User: What is the target?

Expert: It is RPC9, a subunit of DNA-directed RNA polymerase III from Streptophyta, possibly just one domain of it. The site is a largely helical surface rich in acidic side chains.

User: Here are the sequences, each numbered sequentially, without antibody numbering.

Target: MKVLDASAGLLTNFEVLEVLKERGTRTEADESGVPGPATPSEQKVHDYLVHSPAGTQTRKSIQTFTEAIKELELLKAEKLQMVNLRPSIPVEVHLVVEDCDERLTTDAVEALIATVDETLPPAPEAAGPTEDEAT

Starting nanobody: QVQLQESGGGLVQAGGSLRLSCAVSGITASDNSMYWYRQAPGKQRELVAIIYKNGIIYYADSAKGRFTISRDNTKNTVYLQMDNLKPEDTAVYYCNALSNGDFYWGQGTQVTVSS

Co-folded model of the target and the binder:
């Protein structure tokens, strides 16, 4: 069923991936001929997301991150982008946080990066859907 | 094994002061972000203060100007100095640490502020 409320709030990529799995998407690529309820388009989105940081996240890891940075003055959308993109160096934080130089000290950026590193696992190894070049 | 042990709670009159201590073992307090939380009866647990491993400190609005988080790296201990206490500060106070992507909690210490 594809009844979606267009007024839905912001979702992390992890939450989108969970919804897709509930709709019958699969991570394994060799389930030949097995029909599932998920559409091909839903499966393509799933395959993309499992190779993003969402692929290694858990509800617990996201909740821990959100609690750990609770007192940093970030917008809701900026917190969501931190979860989705997992910035790991200062330049990446500056791309996510609007006017970062005016809002966060260098030490606050370092605390944020350390918290990301501590609580949000890195994306899976780059073994995603790439062209296979056998030698 | 990570263990956190709070102490220093008790009964105090409004306007009084208490200093809570959190003895840390199994990890180094200065290498981890350390937190104080509190939970009043029938309420959700709320953050009071954070000291990040790089030394930056943040306070919840309810604690600003009255509470001070600190740590003593030689004793591997985190403190919460609570001044000008009010009856609404009555709660169980918990120390916790963020380590290896998880929070580790102490058992809590009761603070009761009488009017």
């Amino acid at each position: 069923m594809k009844v979606l409320d267009a007024s839905a709030g912001l979702l992390t990529n992890f939450e989108v991936l969970e919804v897709l799995k509930e709709r019958g998407t699969r991570t394994e690529a060799d389930e030949s001929g097995v029909p599932g309820p998920a559409t091909p388009s839903e499966q393509k989105v799933h395959d993309y997301l499992v190779h993003s940081p969402a692929g290694t996240q858990t509800r617990k890891s996201i909740q821990t991150f959100t609690e750990a940075i609770k007192e940093l003055e970030l917008l809701k959308a900026e917190k969501l982008q931190m979860v989705n993109l997992r910035p790991s160096i200062p330049v990446e934080v500056h791309l996510v946080v609007e006017d970062c130089d005016e809002r966060l000290t260098t030490d606050a950026v370092e605390a944020l990066i350390a918290t990301v590193d501590e609580t949000l696992p890195p994306a899976p190894e780059a073994a995603g859907p790439t062209e296979d070049e056998a030698t | 094994q990570v263990q956190l042990q709070e102490s220093g709670g008790g009964l105090v009159q409004a306007g009084g002061s208490l200093r809570l201590s959190c003895a840390v073992s199994g990890i180094t307090a200065s290498d981890n972000s350390m937190y104080w939380y509190r939970q009043a009866p029938g309420k959700q647990r709320e953050l009071v203060a954070i000291i990040y491993k790089n030394g930056i400190i943040y306070y919840a609005d309810s604690a600003k100007g009255r509470f001070t988080i600190s740590r003593d790296n030689t004793k591997n201990t985190v403190y919460l100095q609570m001044d000008n206490l009010k009856p609404e500060d009555t709660a169980v106070y918990y120390c916790n640490a963020l380590s290896n992507g998880d929070f580790y909690w102490g058992q809590g210490t009761q603070v009761t502020v009488s009017s």

How do they meet?

Expert: Every structure and outcome here is computed, and none comes from a binding measurement. The nanobody's CDR3 reaches target K60, T64, E67, A68, E118 and T119. Its CDR2 spans target A68, E71, L72, D107, A111 and E118.

User: What does I56V+S99A do to the nanobody?

Expert: Predicted affinity rises, and this becomes the best design so far. In CDR2, the shorter V56 still rests against target D107, while CDR3 position 99 only grazes E118 either way. Binder N54 gains contact with A111, but K53 loses its salt bridge to E118. These contacts don't clearly explain the gain.

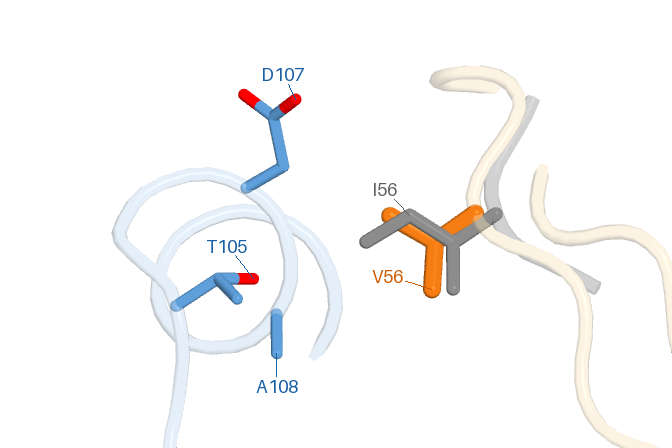
I56V near target T105, D107 and A108, with the old side chain gray, the new one orange and target residues blue. Only one of the repeated predictions is pictured each time, with dashes for its possible hydrogen bonds; the description keeps to bonds found in a majority of the models.

User: Building on that, K53R+G101L?

Expert: The calculation favors it, so both swaps carry forward. In CDR2, K53 only brushed the target, whereas R53 forms a salt bridge with D117 and lies against E118. In CDR3, G101 had a backbone hydrogen bond to E118; L101 instead makes one to T64 and nestles among K60, S61, T64 and T119.

The pose shifts: binder S33 gains a hydrogen bond to E118, while Y35 and Y37 lose theirs to A68 and E67. Both charge pairing and leucine burial plausibly help, but their shares can't be separated.

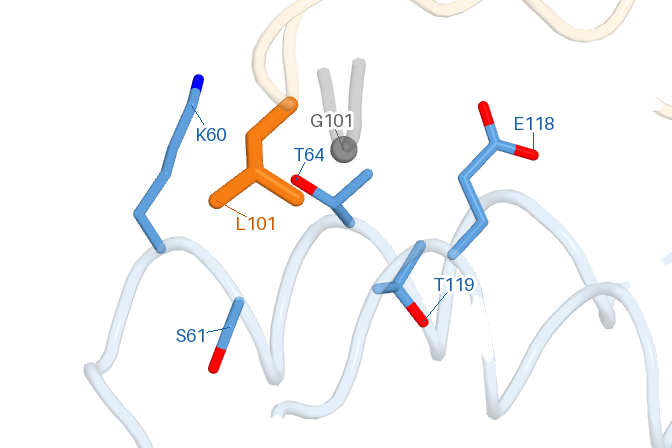
G101L with target K60, S61, T64, E118 and T119.

User: What about L98V+L101A, both in CDR3?

Expert: Predicted affinity falls sharply, and no reliable pose emerges. L98 touched target T64 and E118, and L101 lay between T64 and T119. Shortening both probably leaves too little nonpolar bulk between the helices.

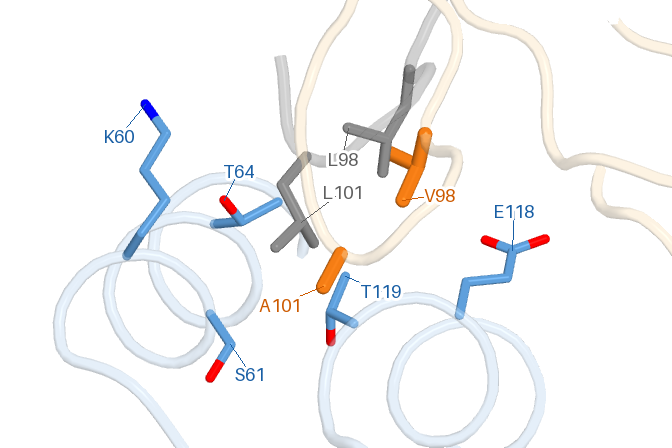
L98V+L101A with target K60, S61, T64, E118 and T119.

User: And Y58A+L98Q?

Expert: It is strongly disfavored by the calculation, with no dependable placement. The CDR2 ring of Y58 covered target L72, D107, A108 and A111, a span alanine cannot match. Glutamine also puts a polar group where L98 met T64. Either could be responsible.

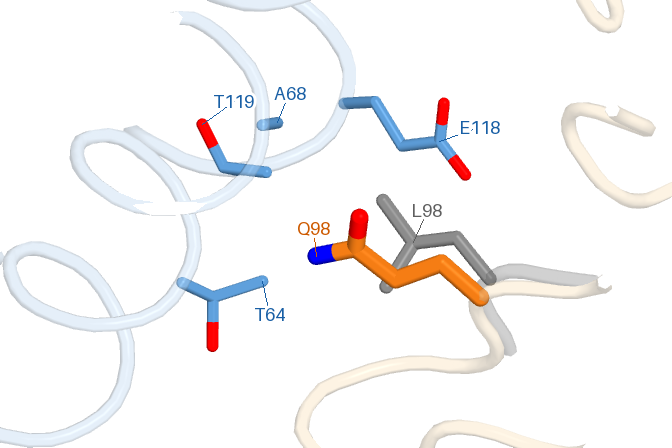
L98Q overlaid on the earlier pose, near target T64, A68, E118 and T119.

User: How does L101Q+F103I fare?

Expert: Predicted affinity drops steeply, and the binding mode becomes uncertain. CDR3's F103 lay across target T64, E67 and A68. The mutant gives up that flat ring and makes position 101 polar, possibly spoiling adjacent nonpolar contacts.

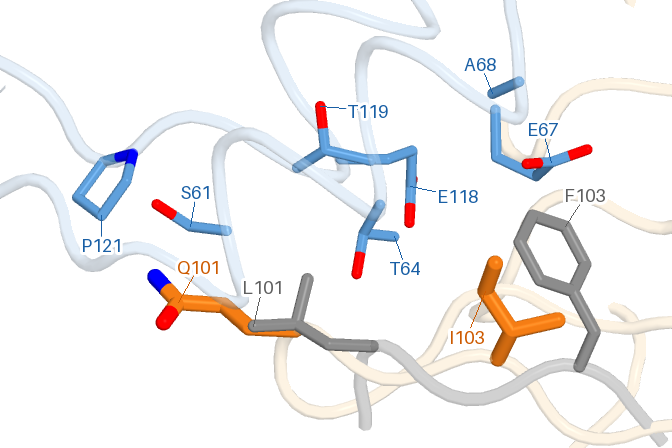
L101Q+F103I with target S61, T64, E67, A68 and T119.

User: L101N alone?

Expert: The calculation heavily disfavors it and finds no convincing pose. Asparagine is near leucine's size but costs more to bury, suggesting that the patch around target T64 and T119 prefers a hydrophobic side chain.

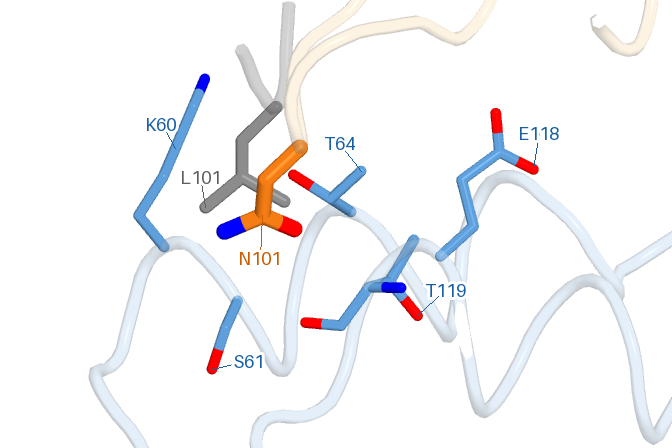
L101N with target K60, S61, T64, E118 and T119.

User: What happens with A29V+N100D?

Expert: There is a large fall in predicted affinity. Position 29, in CDR1, has no lasting target contact before or after. N100 had none either, and D100 only skims target K60. Binder L98 loses contact with E118 and F103 with T64, so the added charge may unsettle CDR3.

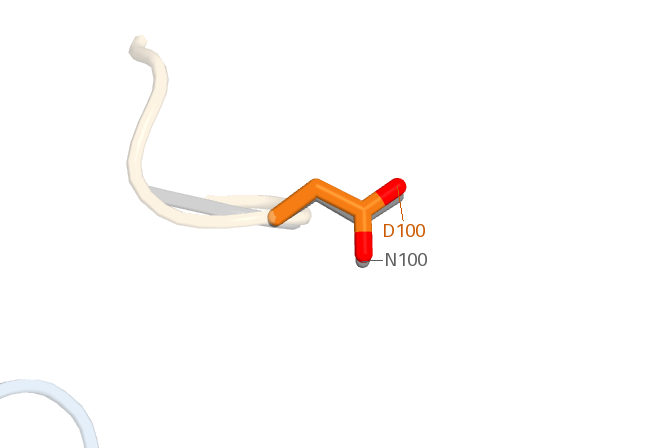
N100D, with no target residue close enough to draw.

User: Y52S+F103Q?

Expert: This mutant is strongly disfavored by the calculation and has no trustworthy pose. Y52, in CDR2, rested on target A111 and A114, and F103 on the helix carrying A68. Small alanines leave room for a ring to lie close, which these polar replacements presumably cannot exploit.

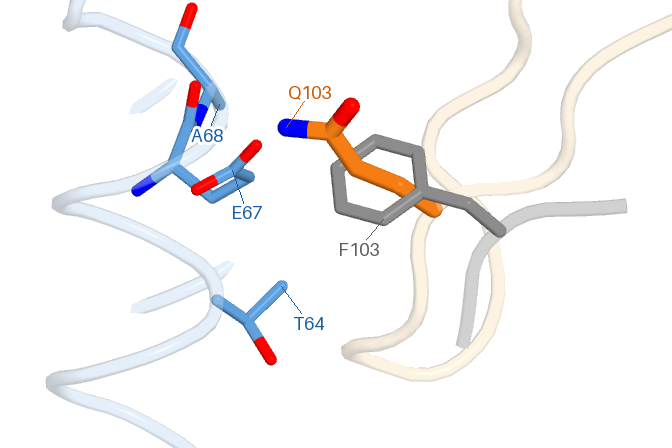
F103Q with target T64, E67 and A68.

User: What does R53D do?

Expert: Predicted affinity plunges, leaving the pose unresolved. Arginine paired with target D117 and leaned on E118. Aspartate brings a negative charge toward those acids, so repulsion is the likely cause.

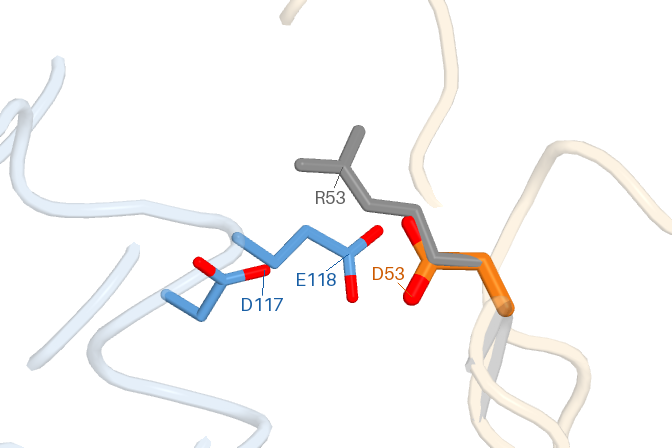
R53D overlaid on the earlier pose, near target D117 and E118.

User: And F103L?

Expert: Again predicted affinity falls a long way, without a credible pose. Leucine is still hydrophobic, so the surface of target T64, E67 and A68 seems to need phenylalanine's size or flatness too.

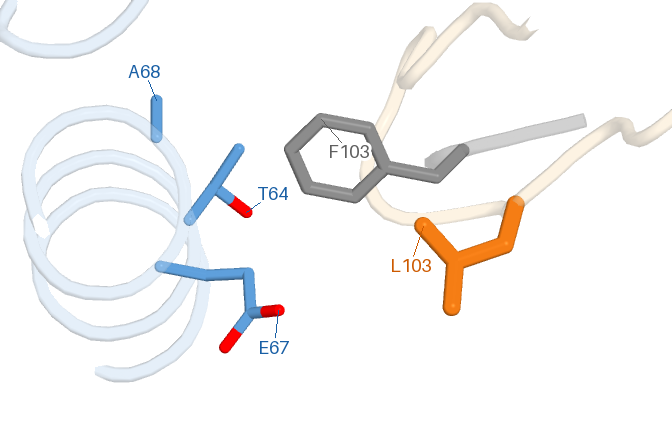
F103L overlaid on the earlier pose, near target T64, E67 and A68.

User: How about V56N+A99S?

Expert: The calculation disfavors it by a wide margin and cannot place it reliably. V56 sat against target E110, while A99 had no persistent contact. Losing valine's nonpolar surface is a possible cause, though the swaps aren't separated here.

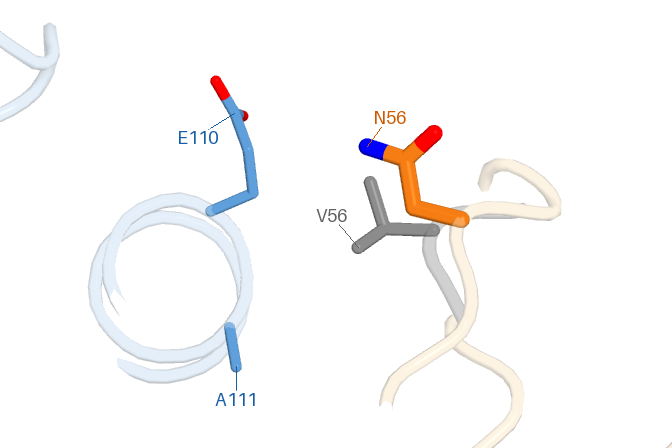
V56N overlaid on the earlier pose, near target E110 and A111.

User: In CDR1, D31T+S33G?

Expert: Predicted affinity falls substantially. Position 31 makes no stable target contact in either form. S33 hydrogen-bonded to target E118, which G33 only grazes in this mutant.

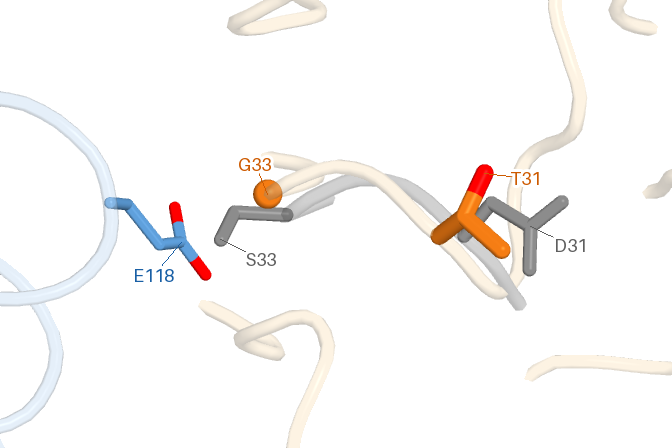
D31T+S33G near target E118.

User: And S33G alone?

Expert: Predicted affinity rises, making this the best design so far. G33 now bonds to target E118 through its backbone. Binder Y52 gains contact with T115 and E118, and R53 adds a backbone hydrogen bond to E118, although L98 loses touch with it. Removing the side chain may let the loops settle closer. This also implicates D31T in the previous loss, at least alongside glycine, for reasons the contacts don't reveal.

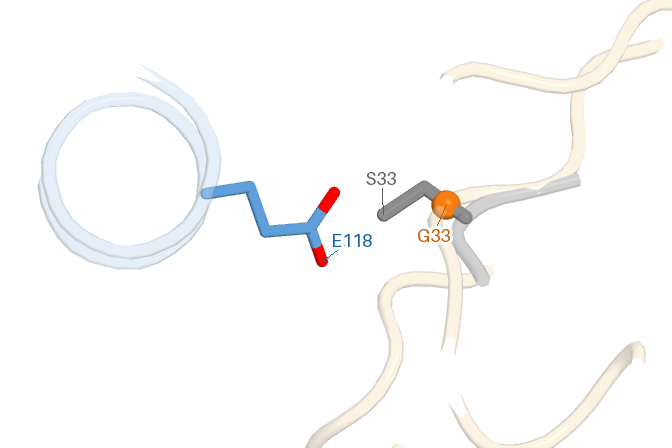
S33G near target E118.

User: From there, N54I+F103Q?

Expert: It is heavily disfavored by the calculation, and no clear pose remains. N54, in CDR2, only brushed target A114, whereas F103 covered T64, E67 and A68. Losing the ring could suffice, given F103L, but N54I may contribute.

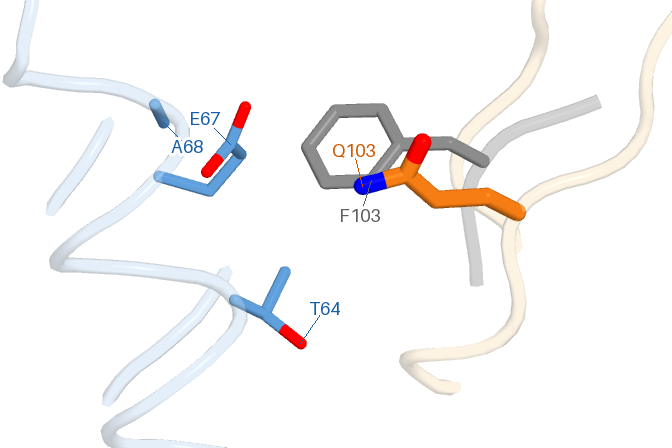
F103Q with target T64, E67 and A68.

User: What about Y52R?

Expert: Predicted affinity falls markedly. Tyrosine lay along target A111, A114, T115 and E118, hydrogen-bonding to T115 and the A111 backbone. Arginine instead forms a salt bridge with D117. The pose shifts, binder R53 loses its hold on E118, and framework L47 moves from E71 to D107. The charge pair apparently cannot replace the ring's fit.

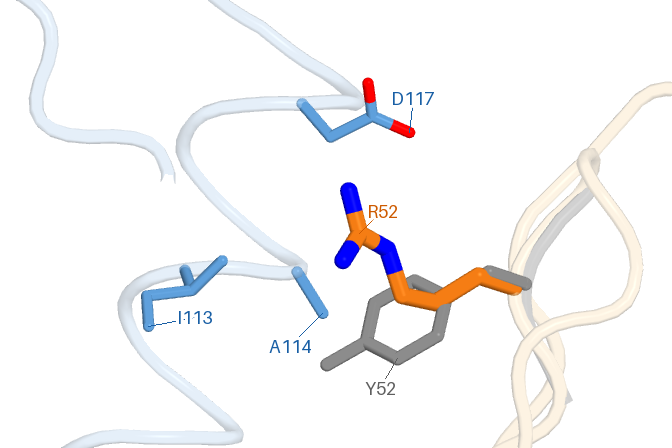
Y52R near target I113, A114 and D117, with the old binder overlaid on the new pose.

User: N32Y+N54L?

Expert: The calculation strongly disfavors it and yields no settled pose. N32, in CDR1, had only marginal contact with target E118, as N54 did with A114. Bulkier residues might crowd the interface or reshape the loops, but the contacts don't settle it.

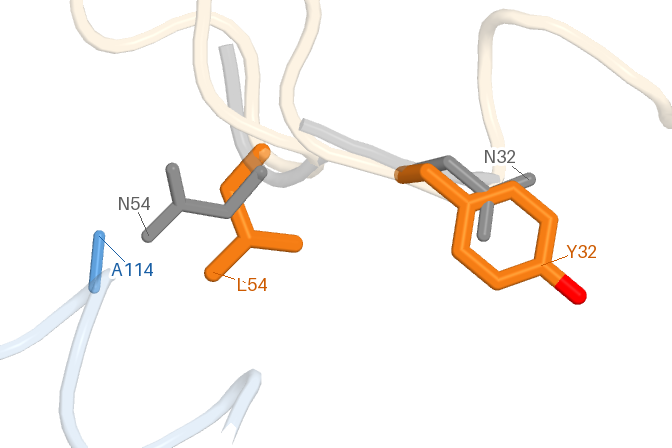
N54L overlaid on the earlier pose, near target A114.

User: A29V+A99S?

Expert: Predicted affinity is essentially unchanged, and the swaps aren't kept. Neither position holds a target contact before or after. Their apparent tolerance points toward N100D and V56N as the harmful partners in the earlier pairs, though those preceded S33G.

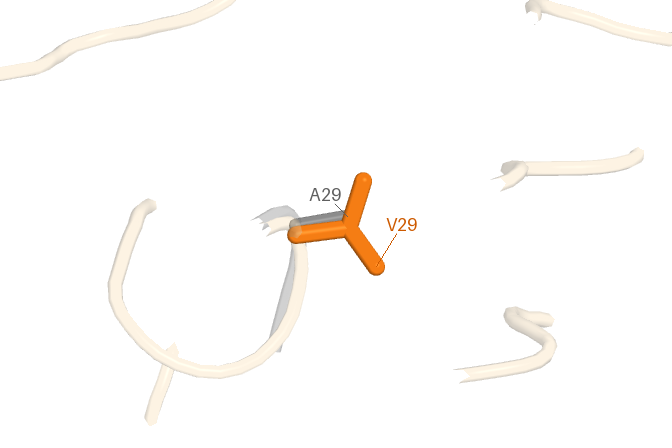
A29V, with no target residue close enough to draw.

User: And R53K+V56N?

Expert: Predicted affinity falls considerably. Lysine keeps the backbone hydrogen bond to target E118 but loses arginine's salt bridge and hydrogen bond with D117. N56 only skims E110, where valine sat snugly. Binder G33 also loses its bond to E118, and Y52 its packing against T115. Either swap could be loosening this region.

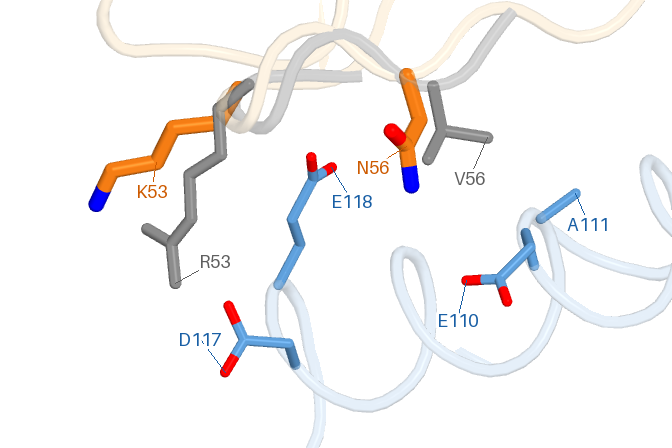
R53K+V56N with target E110, A111, D117 and E118.

User: Which design is best overall?

Expert: It carries S33G+K53R+I56V+S99A+G101L. The calculation favors it far above the start, with moderate confidence in the modelled interface.

Its sequence: QVQLQESGGGLVQAGGSLRLSCAVSGITASDNGMYWYRQAPGKQRELVAIIYRNGVIYYADSAKGRFTISRDNTKNTVYLQMDNLKPEDTAVYYCNALANLDFYWGQGTQVTVSS

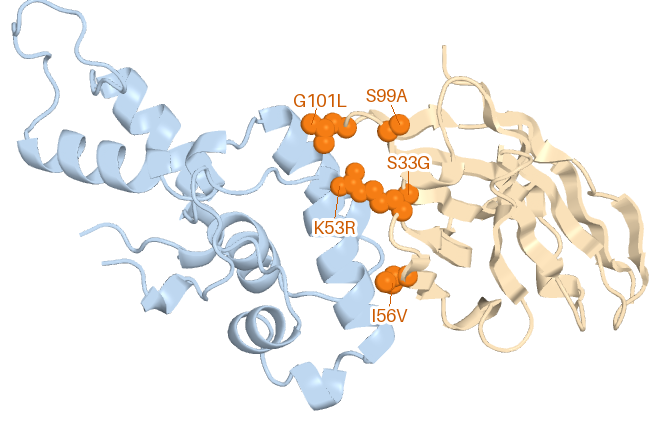
The whole final complex, with the target pale blue, the binder pale orange and side chains that differ from the start as orange spheres.

User: What does this target want from a binder?

Expert: The predictions favor nonpolar bulk against its helices, with well-placed positive charge. In CDR3, that means leucine at 101 between target T64 and T119, and phenylalanine at 103 over T64, E67 and A68. In CDR2, they favor tyrosine at 52 along A111 to E118 and arginine at 53 beside D117. In CDR1, glycine at 33 suits the approach to E118.

Binder V56 against target E110, Y58 against L72, A108 and A111, and L98 against T64 also look worth keeping, though they were changed only in pairs. D102's salt bridge to K60 and L47's contact with E71 are untested.

The predictions argue against an acid at 53, a polar side chain at 101 and losing the ring at 52 or 103. Less certainly, they disfavor an acid at 100, asparagine at 56, threonine at 31 and large hydrophobic residues at 54.